Mutating a nanobody against an endonuclease

The target was an endonuclease, with this sequence: MTEDNKTTTWWVYFLRCNDNSLYAGVTTDIQRRIAEHNNSKLGAKYTRARRPVSLAYLEAADNKSSACKKEYQIRHLTKAKKEQLVSIFNHK

The starting nanobody, numbered sequentially rather than by an antibody scheme, was: EVQLVESGGGVVQPGGSLRLSCAASGFNLIAPQMYWYRQAAGIERELIASIGLSGSTRYVDSVKGRFTISRDNSENTMYLQMNSLRAEDTGLYYCAALLFNRATLSISRYWGQGTLVTVSS

Backbone model:
């Protein structure tokens, strides 16, 4: 029995919306959640109204509590600081 | 091919310092999160520090104030500065990273081979 099959990675992310706004969220499955935001009614009301959306920032957290804390922190950054994170993520 | 390579391990006396490095090789890698783990004899591998793209860090209580994790995103390199080392810090130190594939939107975890740190008088 592997120890890792009980570990869930929590993701804190931004999505870039079609109006250039950023949406913040948390999930345990980034691929599924992005698909929901773009393609199903399980996406958030905000992002469903602003499709298509694309991943603009991603950071892992150790557990749900730290993910929610981090999501709160990045949501409350100034626009300039949010764009700095996006720029770091997109740098080649 | 993706590889993580640790360096900087060695033998030091209690109270000494070491600086570990972890270099990620692979073209145009993005690592949303990087980690240091350690494994002492007879104990499961434990996470001791982590760092995100923003520079946001976390530490376990046993290393707070003594260890500092940092990263250089332009060189895909992470560091662990270990000060005030104690005998209980002895162990094999592993670098780990989550690497993002933008085309498939997938993330994979990669591990280094480990570097040995021995703190003994």
């Amino acid at each position: 029995m592997t120890e890792d099959n009980k570990t869930t990675t929590w993701w804190v992310y931004f999505l870039r919306c079609n109006d250039n706004s950023l949406y913040a969220g948390v999930t345990t499955d980034i691929q599924r959640r992005i698909a929901e935001h773009n393609n199903s009614k399980l996406g958030a009301k905000y992002t469903r109204a602003r499709r298509p959306v694309s991943l603009a920032y991603l950071e892992a957290a150790d557990n749900k509590s730290s993910a929610c804390k981090k999501e709160y922190q990045i949501r409350h950054l100034t626009k300039a600081k949010k764009e700095q994170l996006v720029s770091i993520f997109n740098h080649k | 091919e993706v590889q993580l390579v640790e360096s900087g391990g060695g033998v030091v006396q209690p109270g000494g310092s070491l600086r570990l490095s972890c270099a990620a090789s692979g073209f145009n890698l993005i690592a949303p999160q990087m980690y240091w783990y350690r494994q002492a004899a007879g104990i499961e591998r434990e996470l001791i520090a982590s760092i995100g793209l923003s520079g946001s860090t976390r530490y376990v209580d046993s290393v707070k104030g003594r260890f500092t994790i940092s990263r250089d995103n332009s060189e895909n390199t992470m560091y662990l500065q270990m000060n005030s080392l104690r005998a209980e810090d002895t162990g094999l130190y592993y670098c780990a990273a989550l690497l993002f594939n933008r085309a498939t939107l997938s993330i994979s975890r990669y591990w280094g081979q480990g570097t040995l740190v021995t703190v003994s008088s």

All structures and binding outcomes described here were predicted by computation, and none was measured in an assay.

1. The first mutation was Q33→D in the binder's CDR1, where glutamine had rested against A60 on a target strand. With the binder so modified, its predicted affinity held steady, and the starting design remained the parent sequence. The aspartate hydrogen-bonded to the backbone of target A60 and touched both A60 and E59. Repulsion from the nearby negative charge of E59 may have cancelled the benefit of the new bond.

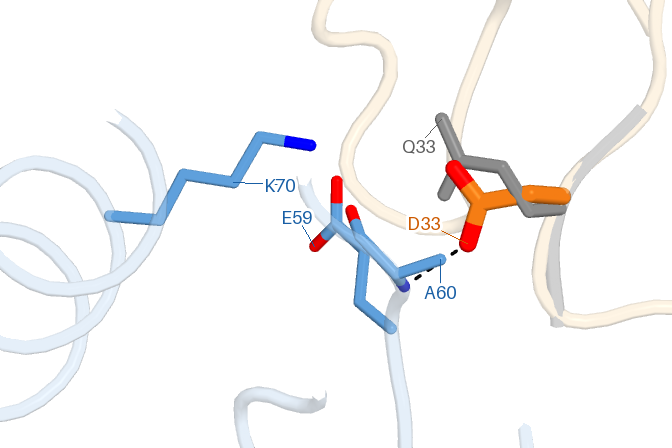
Q33→D beside target E59, A60 and K70, with the old side chain gray, the new one orange and target residues blue. Each close-up shows one of several predicted models, with close polar atoms joined by dashes; the discussion ignores those that don't recur across predictions.

2. Consider L53→P in CDR2 together with L98→F in CDR3, where L53 had lain against target Y57, I88 and F89, and L98 against target W11. The pair improved predicted binding, and this variant became the parent sequence. P53 met target Y57, E59 and F89, while F98 reached target T9 as well as W11. Framework N73 gained a hydrogen bond to the backbone of target I88, although binder F100 lost its packing against target F89 and R102 its bond to that residue's backbone. An aromatic ring plausibly covered the tryptophan better, but this variant could not separate the two mutations.

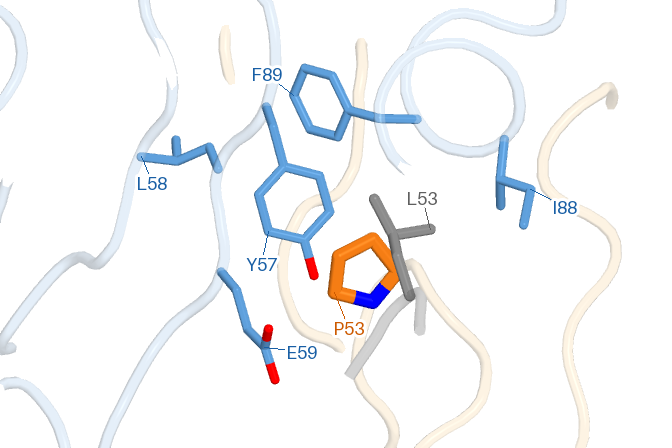
L53→P among target Y57, L58, E59, I88 and F89.

3. P32→W in CDR1 was combined with F100→V in CDR3. The proline had sat against target W11 and L58, and the phenylalanine against target L55 and L58. Once both changes were made, predicted recognition of the target deteriorated sharply, and the parent was kept. The variant could not be placed reliably on the target. Crowding at 32 or lost hydrophobic coverage at 100 could each have been responsible.

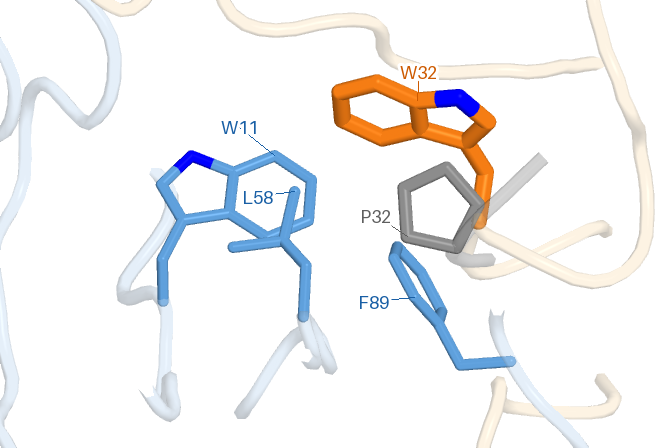
P32→W laid onto the parent's pose, with target W11, L58 and F89.

4. The next variant carried P32→V, at the contact with target W11 and L58, and S108→P, at a CDR3 serine with no lasting target contact. Its computed binding was judged far worse than the parent's, and it was set aside. No dependable complex emerged. Valine may have fitted poorly where the proline ring had been, or the new proline may have distorted CDR3.

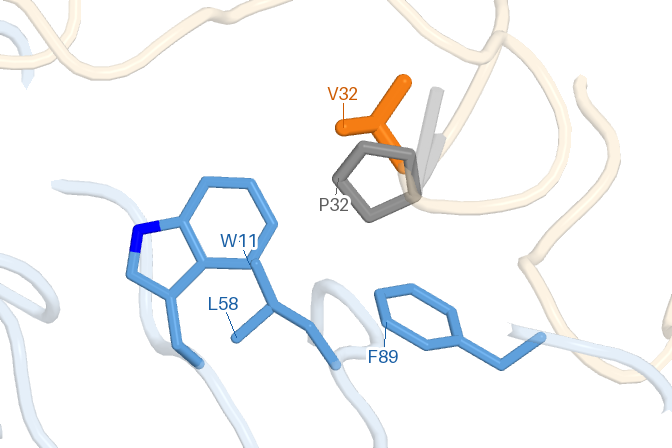
P32→V superimposed on the parent's pose, near target W11, L58 and F89.

5. P32→R replaced the same proline, while L105→M replaced a CDR3 leucine that had only grazed Q31 and I34 on a target helix. Relative to the parent sequence, the pair was predicted to disfavor complex formation strongly and was dropped. The binding geometry was left uncertain. A long, charged arginine would seem ill suited to hydrophobic target W11 and L58, though the methionine's share was unknown.

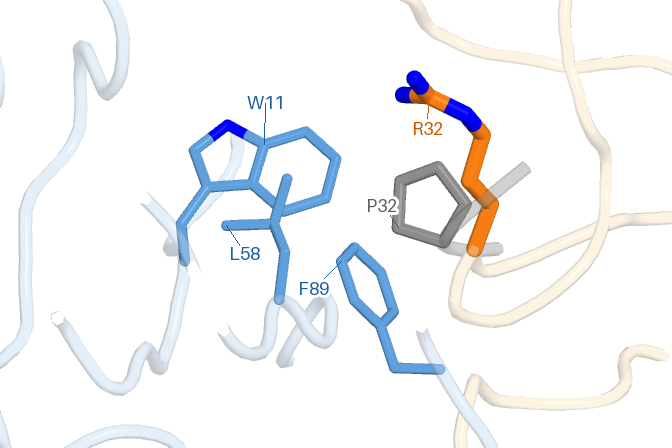
P32→R placed in the parent's pose, beside target W11, L58 and F89.

6. R102→K and I107→L were conservative changes in CDR3. R102 had hydrogen-bonded to the backbone of target N90 and K92, and I107 had touched target W11. The predicted effect was probably neutral, so the parent stayed. K102 held no persistent contact, whereas L107 lay against target W11, I30 and L58 and bonded through its backbone to target Q31. Binder T104 lost its own bond to Q31. Gains and losses may have roughly balanced.

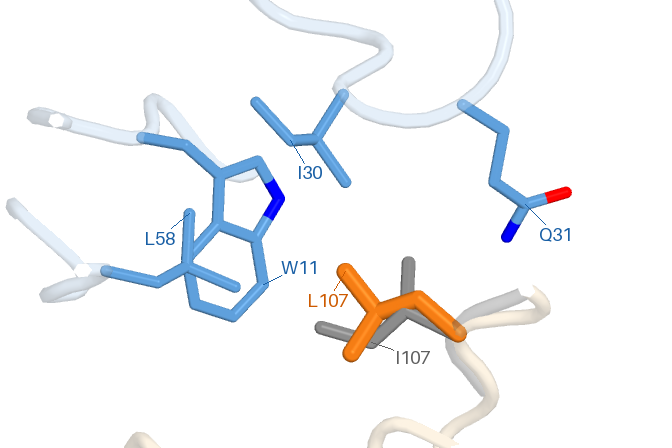
I107→L with target W11, I30, Q31 and L58.

7. Through F98→I alone, the binder exchanged the ring that had covered target T9 and W11 for a branched aliphatic side chain. Its predicted affinity fell steeply, and F98 was retained. Isoleucine still touched W11 but no longer reached T9, and the binder shifted, forming hydrogen bonds from R102 to target N90 and from the L105 backbone to target Q31. Hydrophobicity alone was apparently insufficient here, and the reach and flat face of phenylalanine probably mattered.

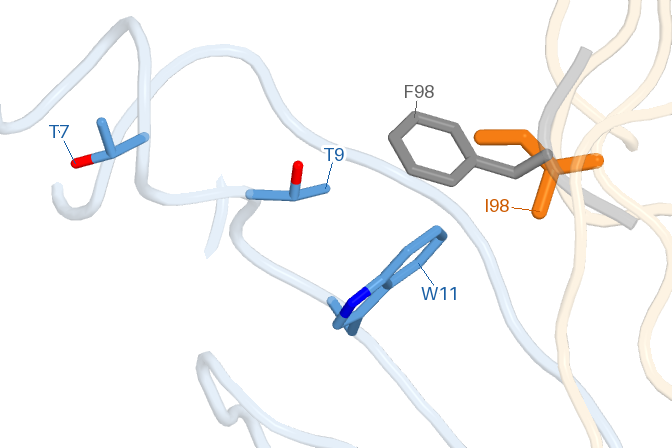
F98→I next to target T7, T9 and W11.

8. Consider next P32→N by itself, which put a polar amide where proline had met target W11 and L58. It worsened predicted binding and was not adopted. N32 found no stable partner, and the binder moved. Binder A31 now touched target I88, and Q33 and S54 made hydrogen bonds to target A60 and Y57, respectively, but binder I30 left target F89 and N73 lost its bond to target I88. The compact, rigid proline probably both covered a hydrophobic patch and held CDR1 in place.

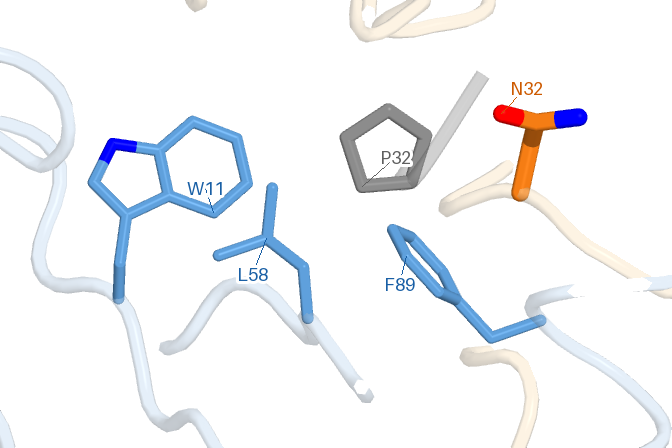
P32→N near target W11, L58 and F89.

9. Q33→D was tried again, now in a parent containing P53 and F98, where the glutamine still rested on target A60. When the mutation was made, predicted recognition improved, and D33 joined the parent sequence. The aspartate again touched A60 and hydrogen-bonded to its backbone, but this time without a close approach to the charge of target E59. The earlier mutations may have seated the binder so that the bond came without the repulsion, which would explain why one substitution fared differently in two backgrounds.

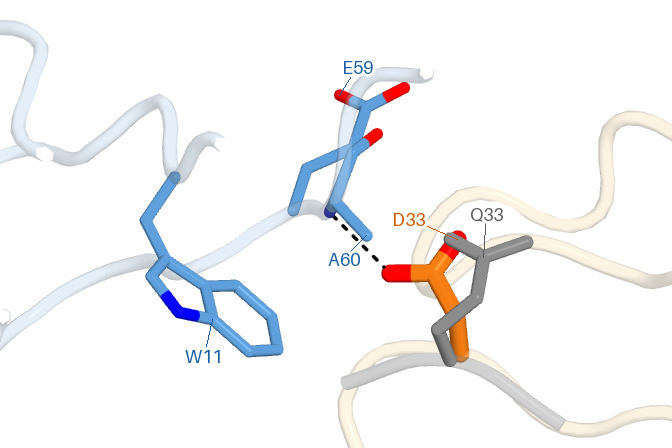
Q33→D with target W11, E59 and A60.

10. One variant combined D33→F with T104→I in CDR3. D33 had bonded to the backbone of target A60, and the backbone of T104 to target Q31. Against the parent, its modelled binding was judged much poorer, and neither mutation was kept. No trustworthy arrangement of the two proteins was found. A phenylalanine side chain could not supply the aspartate's hydrogen bond, but isoleucine might also have disturbed CDR3.

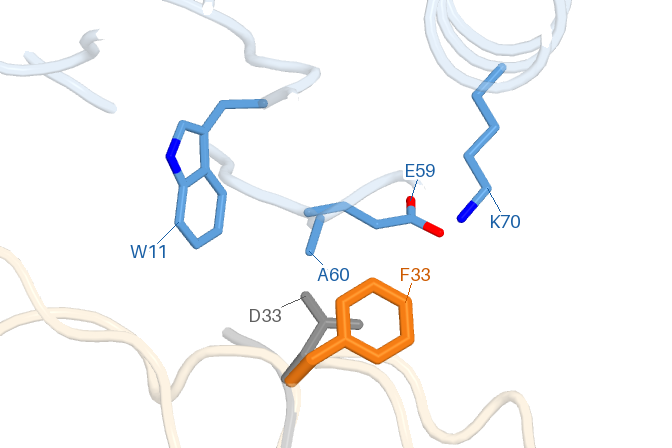
D33→F laid onto the parent's pose, among target W11, E59, A60 and K70.

11. F98→L and F100→L replaced two CDR3 rings, the first lying on target T9 and W11 and the second on target L55 and L58. In the prediction, the pair seemed to disfavor complex formation greatly, so the parent stood. L98 kept only W11, and L100 held L58 while trading L55 for target F89. Binder L105 picked up target I34 and L55, but P32 lost target W11 and N73 its bond to target I88. The smaller leucines probably covered the target's strands less fully.

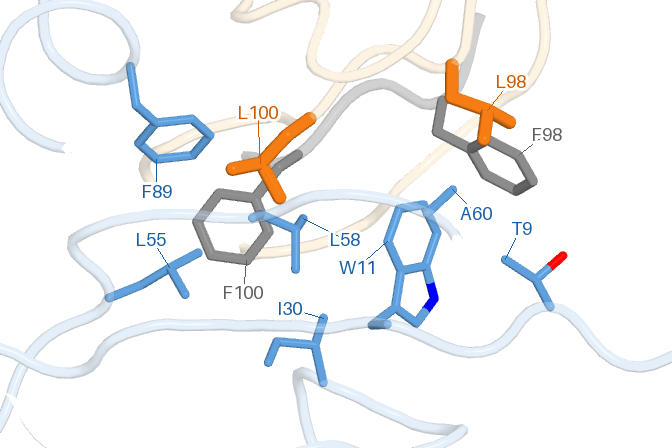
F98→L and F100→L with target residues including T9, W11, L55, L58 and F89.

12. P32→W and P53→F put large aromatic residues in place of two prolines, which had touched target W11 and L58, and target Y57 and E59, respectively. The prediction was a probable severe impairment, and the variant was discarded. It had no well-defined position on the target. Added bulk or altered loop shape could have been the cause, at either site.

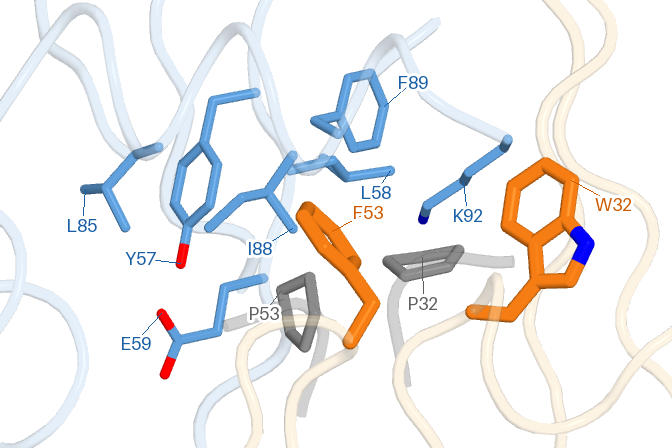
P32→W and P53→F with target residues including Y57, L58, E59, I88 and F89.

13. F98→L alone returned the starting leucine to the position facing target T9 and W11. With this modification, predicted affinity fell a long way, and the parent kept F98. Leucine touched only W11, and the binder slid: D33, S54 and S56 gained contacts with target E59, while P32 came away from target W11 and L58 and N73 from target I88. This reversal isolated the value of F98 in this parent, suggesting that its ring helped to seat the other loops too.

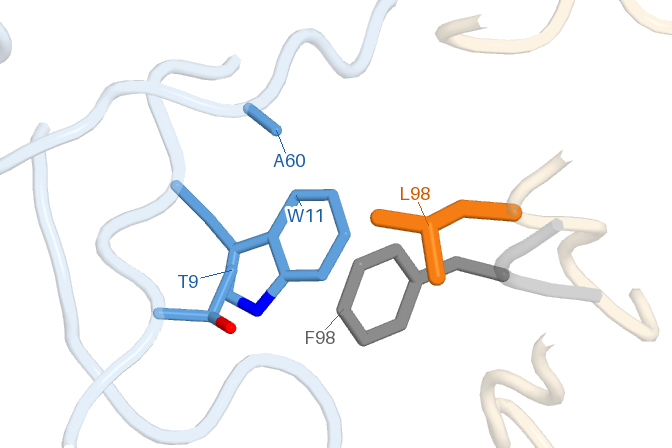
F98→L beside target T9, W11 and A60.

14. Take P32→N, again at the contact with target W11 and L58, paired with S106→P at a CDR3 serine that had just brushed target Q31. Together they greatly worsened predicted binding and were not carried forward. No reliable contacts could be assigned. Asparagine had already been unfavorable alone in an earlier parent, and a proline constraining CDR3 may have added to the cost.

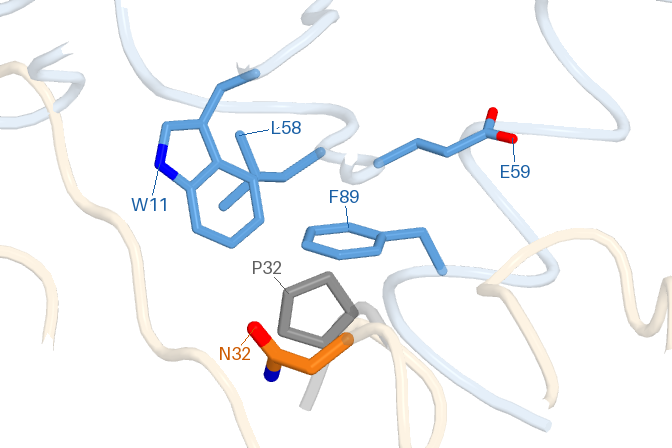
P32→N superimposed on the parent's pose, with target W11, L58, E59 and F89.

15. P53→E and F98→W changed the residues lying against target Y57 and E59, and target T9 and W11, respectively. With both made, recognition was predicted to deteriorate severely, and the parent was unchanged. The complex could not be modelled with confidence. Glutamate may have been repelled by target E59, or tryptophan may have been too large for the space that phenylalanine occupied.

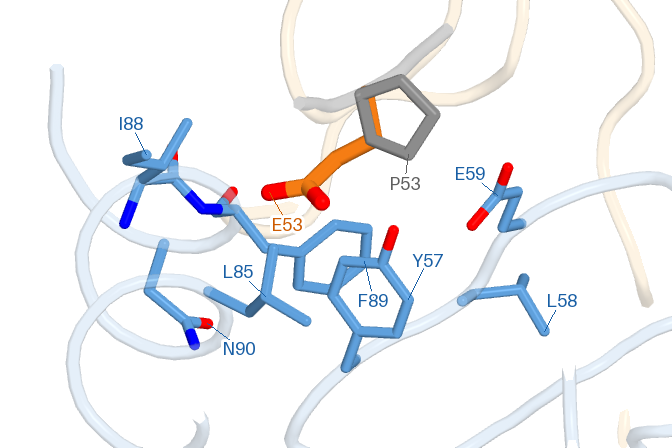
P53→E placed in the parent's pose, near target residues including Y57, L58, E59 and F89.

16. The T104→H variant altered only the threonine whose backbone had bonded to target Q31. Its computed binding was judged far weaker than the parent's, and T104 stayed. No convincing binding geometry remained. The contacts did not explain this, since histidine could in principle make the same backbone bond. Threonine may instead have supported the shape of CDR3.

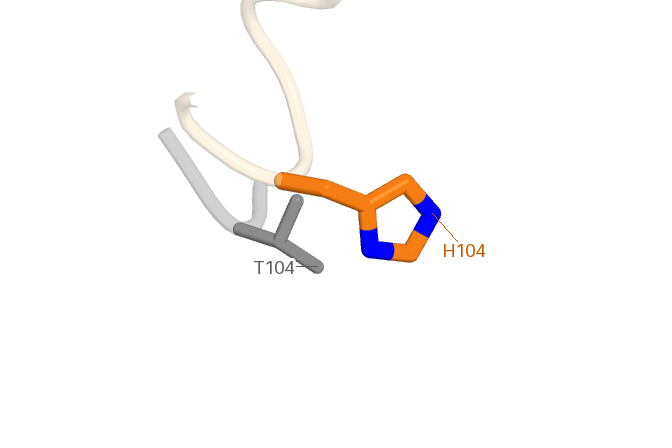
T104→H, with no target residue close enough to be drawn.

17. R102→M and L105→S changed two CDR3 residues at the margin of the interface: R102 had by now only skimmed target N90, and L105 target Q31 and I34. Relative to the parent sequence, the pair was predicted to disfavor the complex heavily and was rejected. The variant's placement was unresolved. Such light contacts hardly accounted for so large a loss, so an effect on loop conformation was possible.

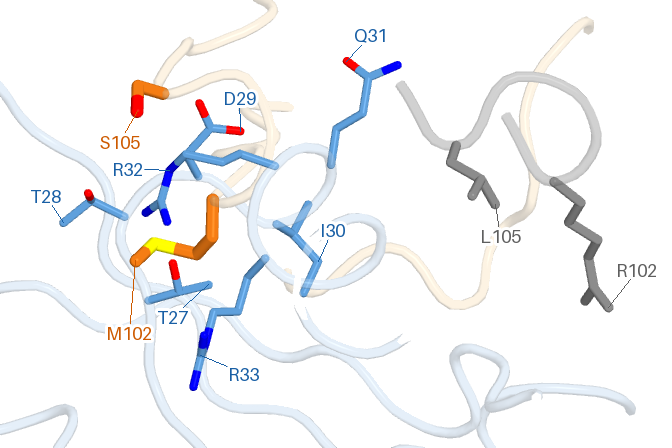
R102→M and L105→S laid onto the parent's pose, with target residues T27 through R33.

The best design overall was variant 9, which carried Q33→D, L53→P and L98→F: EVQLVESGGGVVQPGGSLRLSCAASGFNLIAPDMYWYRQAAGIERELIASIGPSGSTRYVDSVKGRFTISRDNSENTMYLQMNSLRAEDTGLYYCAAFLFNRATLSISRYWGQGTLVTVSS

It was predicted to bind far better than the starting nanobody, with moderate confidence in the modelled interface.

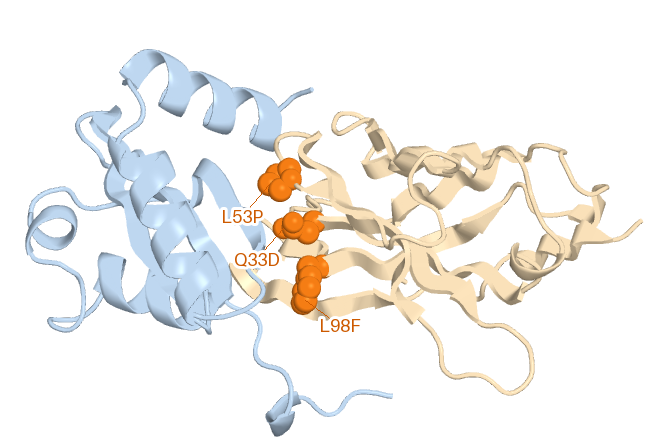
The whole final complex, with the target pale blue, the binder pale orange and the side chains that differ from the start as orange spheres.

The predictions favored a binder that covered the hydrophobic strand residues W11, L55 and L58 of the target with closely fitting side chains. The clearest preferences were for phenylalanine at binder position 98, which reached both target T9 and W11 where leucine and isoleucine did not, and for proline at 32, against target W11 and L58. Binder F100 and I107 extended this coverage, and P53 lay against target Y57 and E59, although none of these three was changed alone.

Around that center, the models favored aspartate at 33, apparently provided that it could bond to the backbone of target A60 while staying clear of E59, and threonine over histidine at 104, whose backbone bonded to target Q31. Further contacts, never tested directly, were a salt bridge from binder R58 to target D62, the packing of binder I30 against target F89, and those of framework N73, S74 and W111 with target I88, K92 and M1, respectively.

The predictions argued against smaller aliphatic residues at 98 and against replacing P32, since every variant that did so fared worse. Bulky residues at 33 or 53, glutamate at 53, tryptophan at 98 and new prolines in CDR3 also warranted caution, though each appeared only alongside another mutation.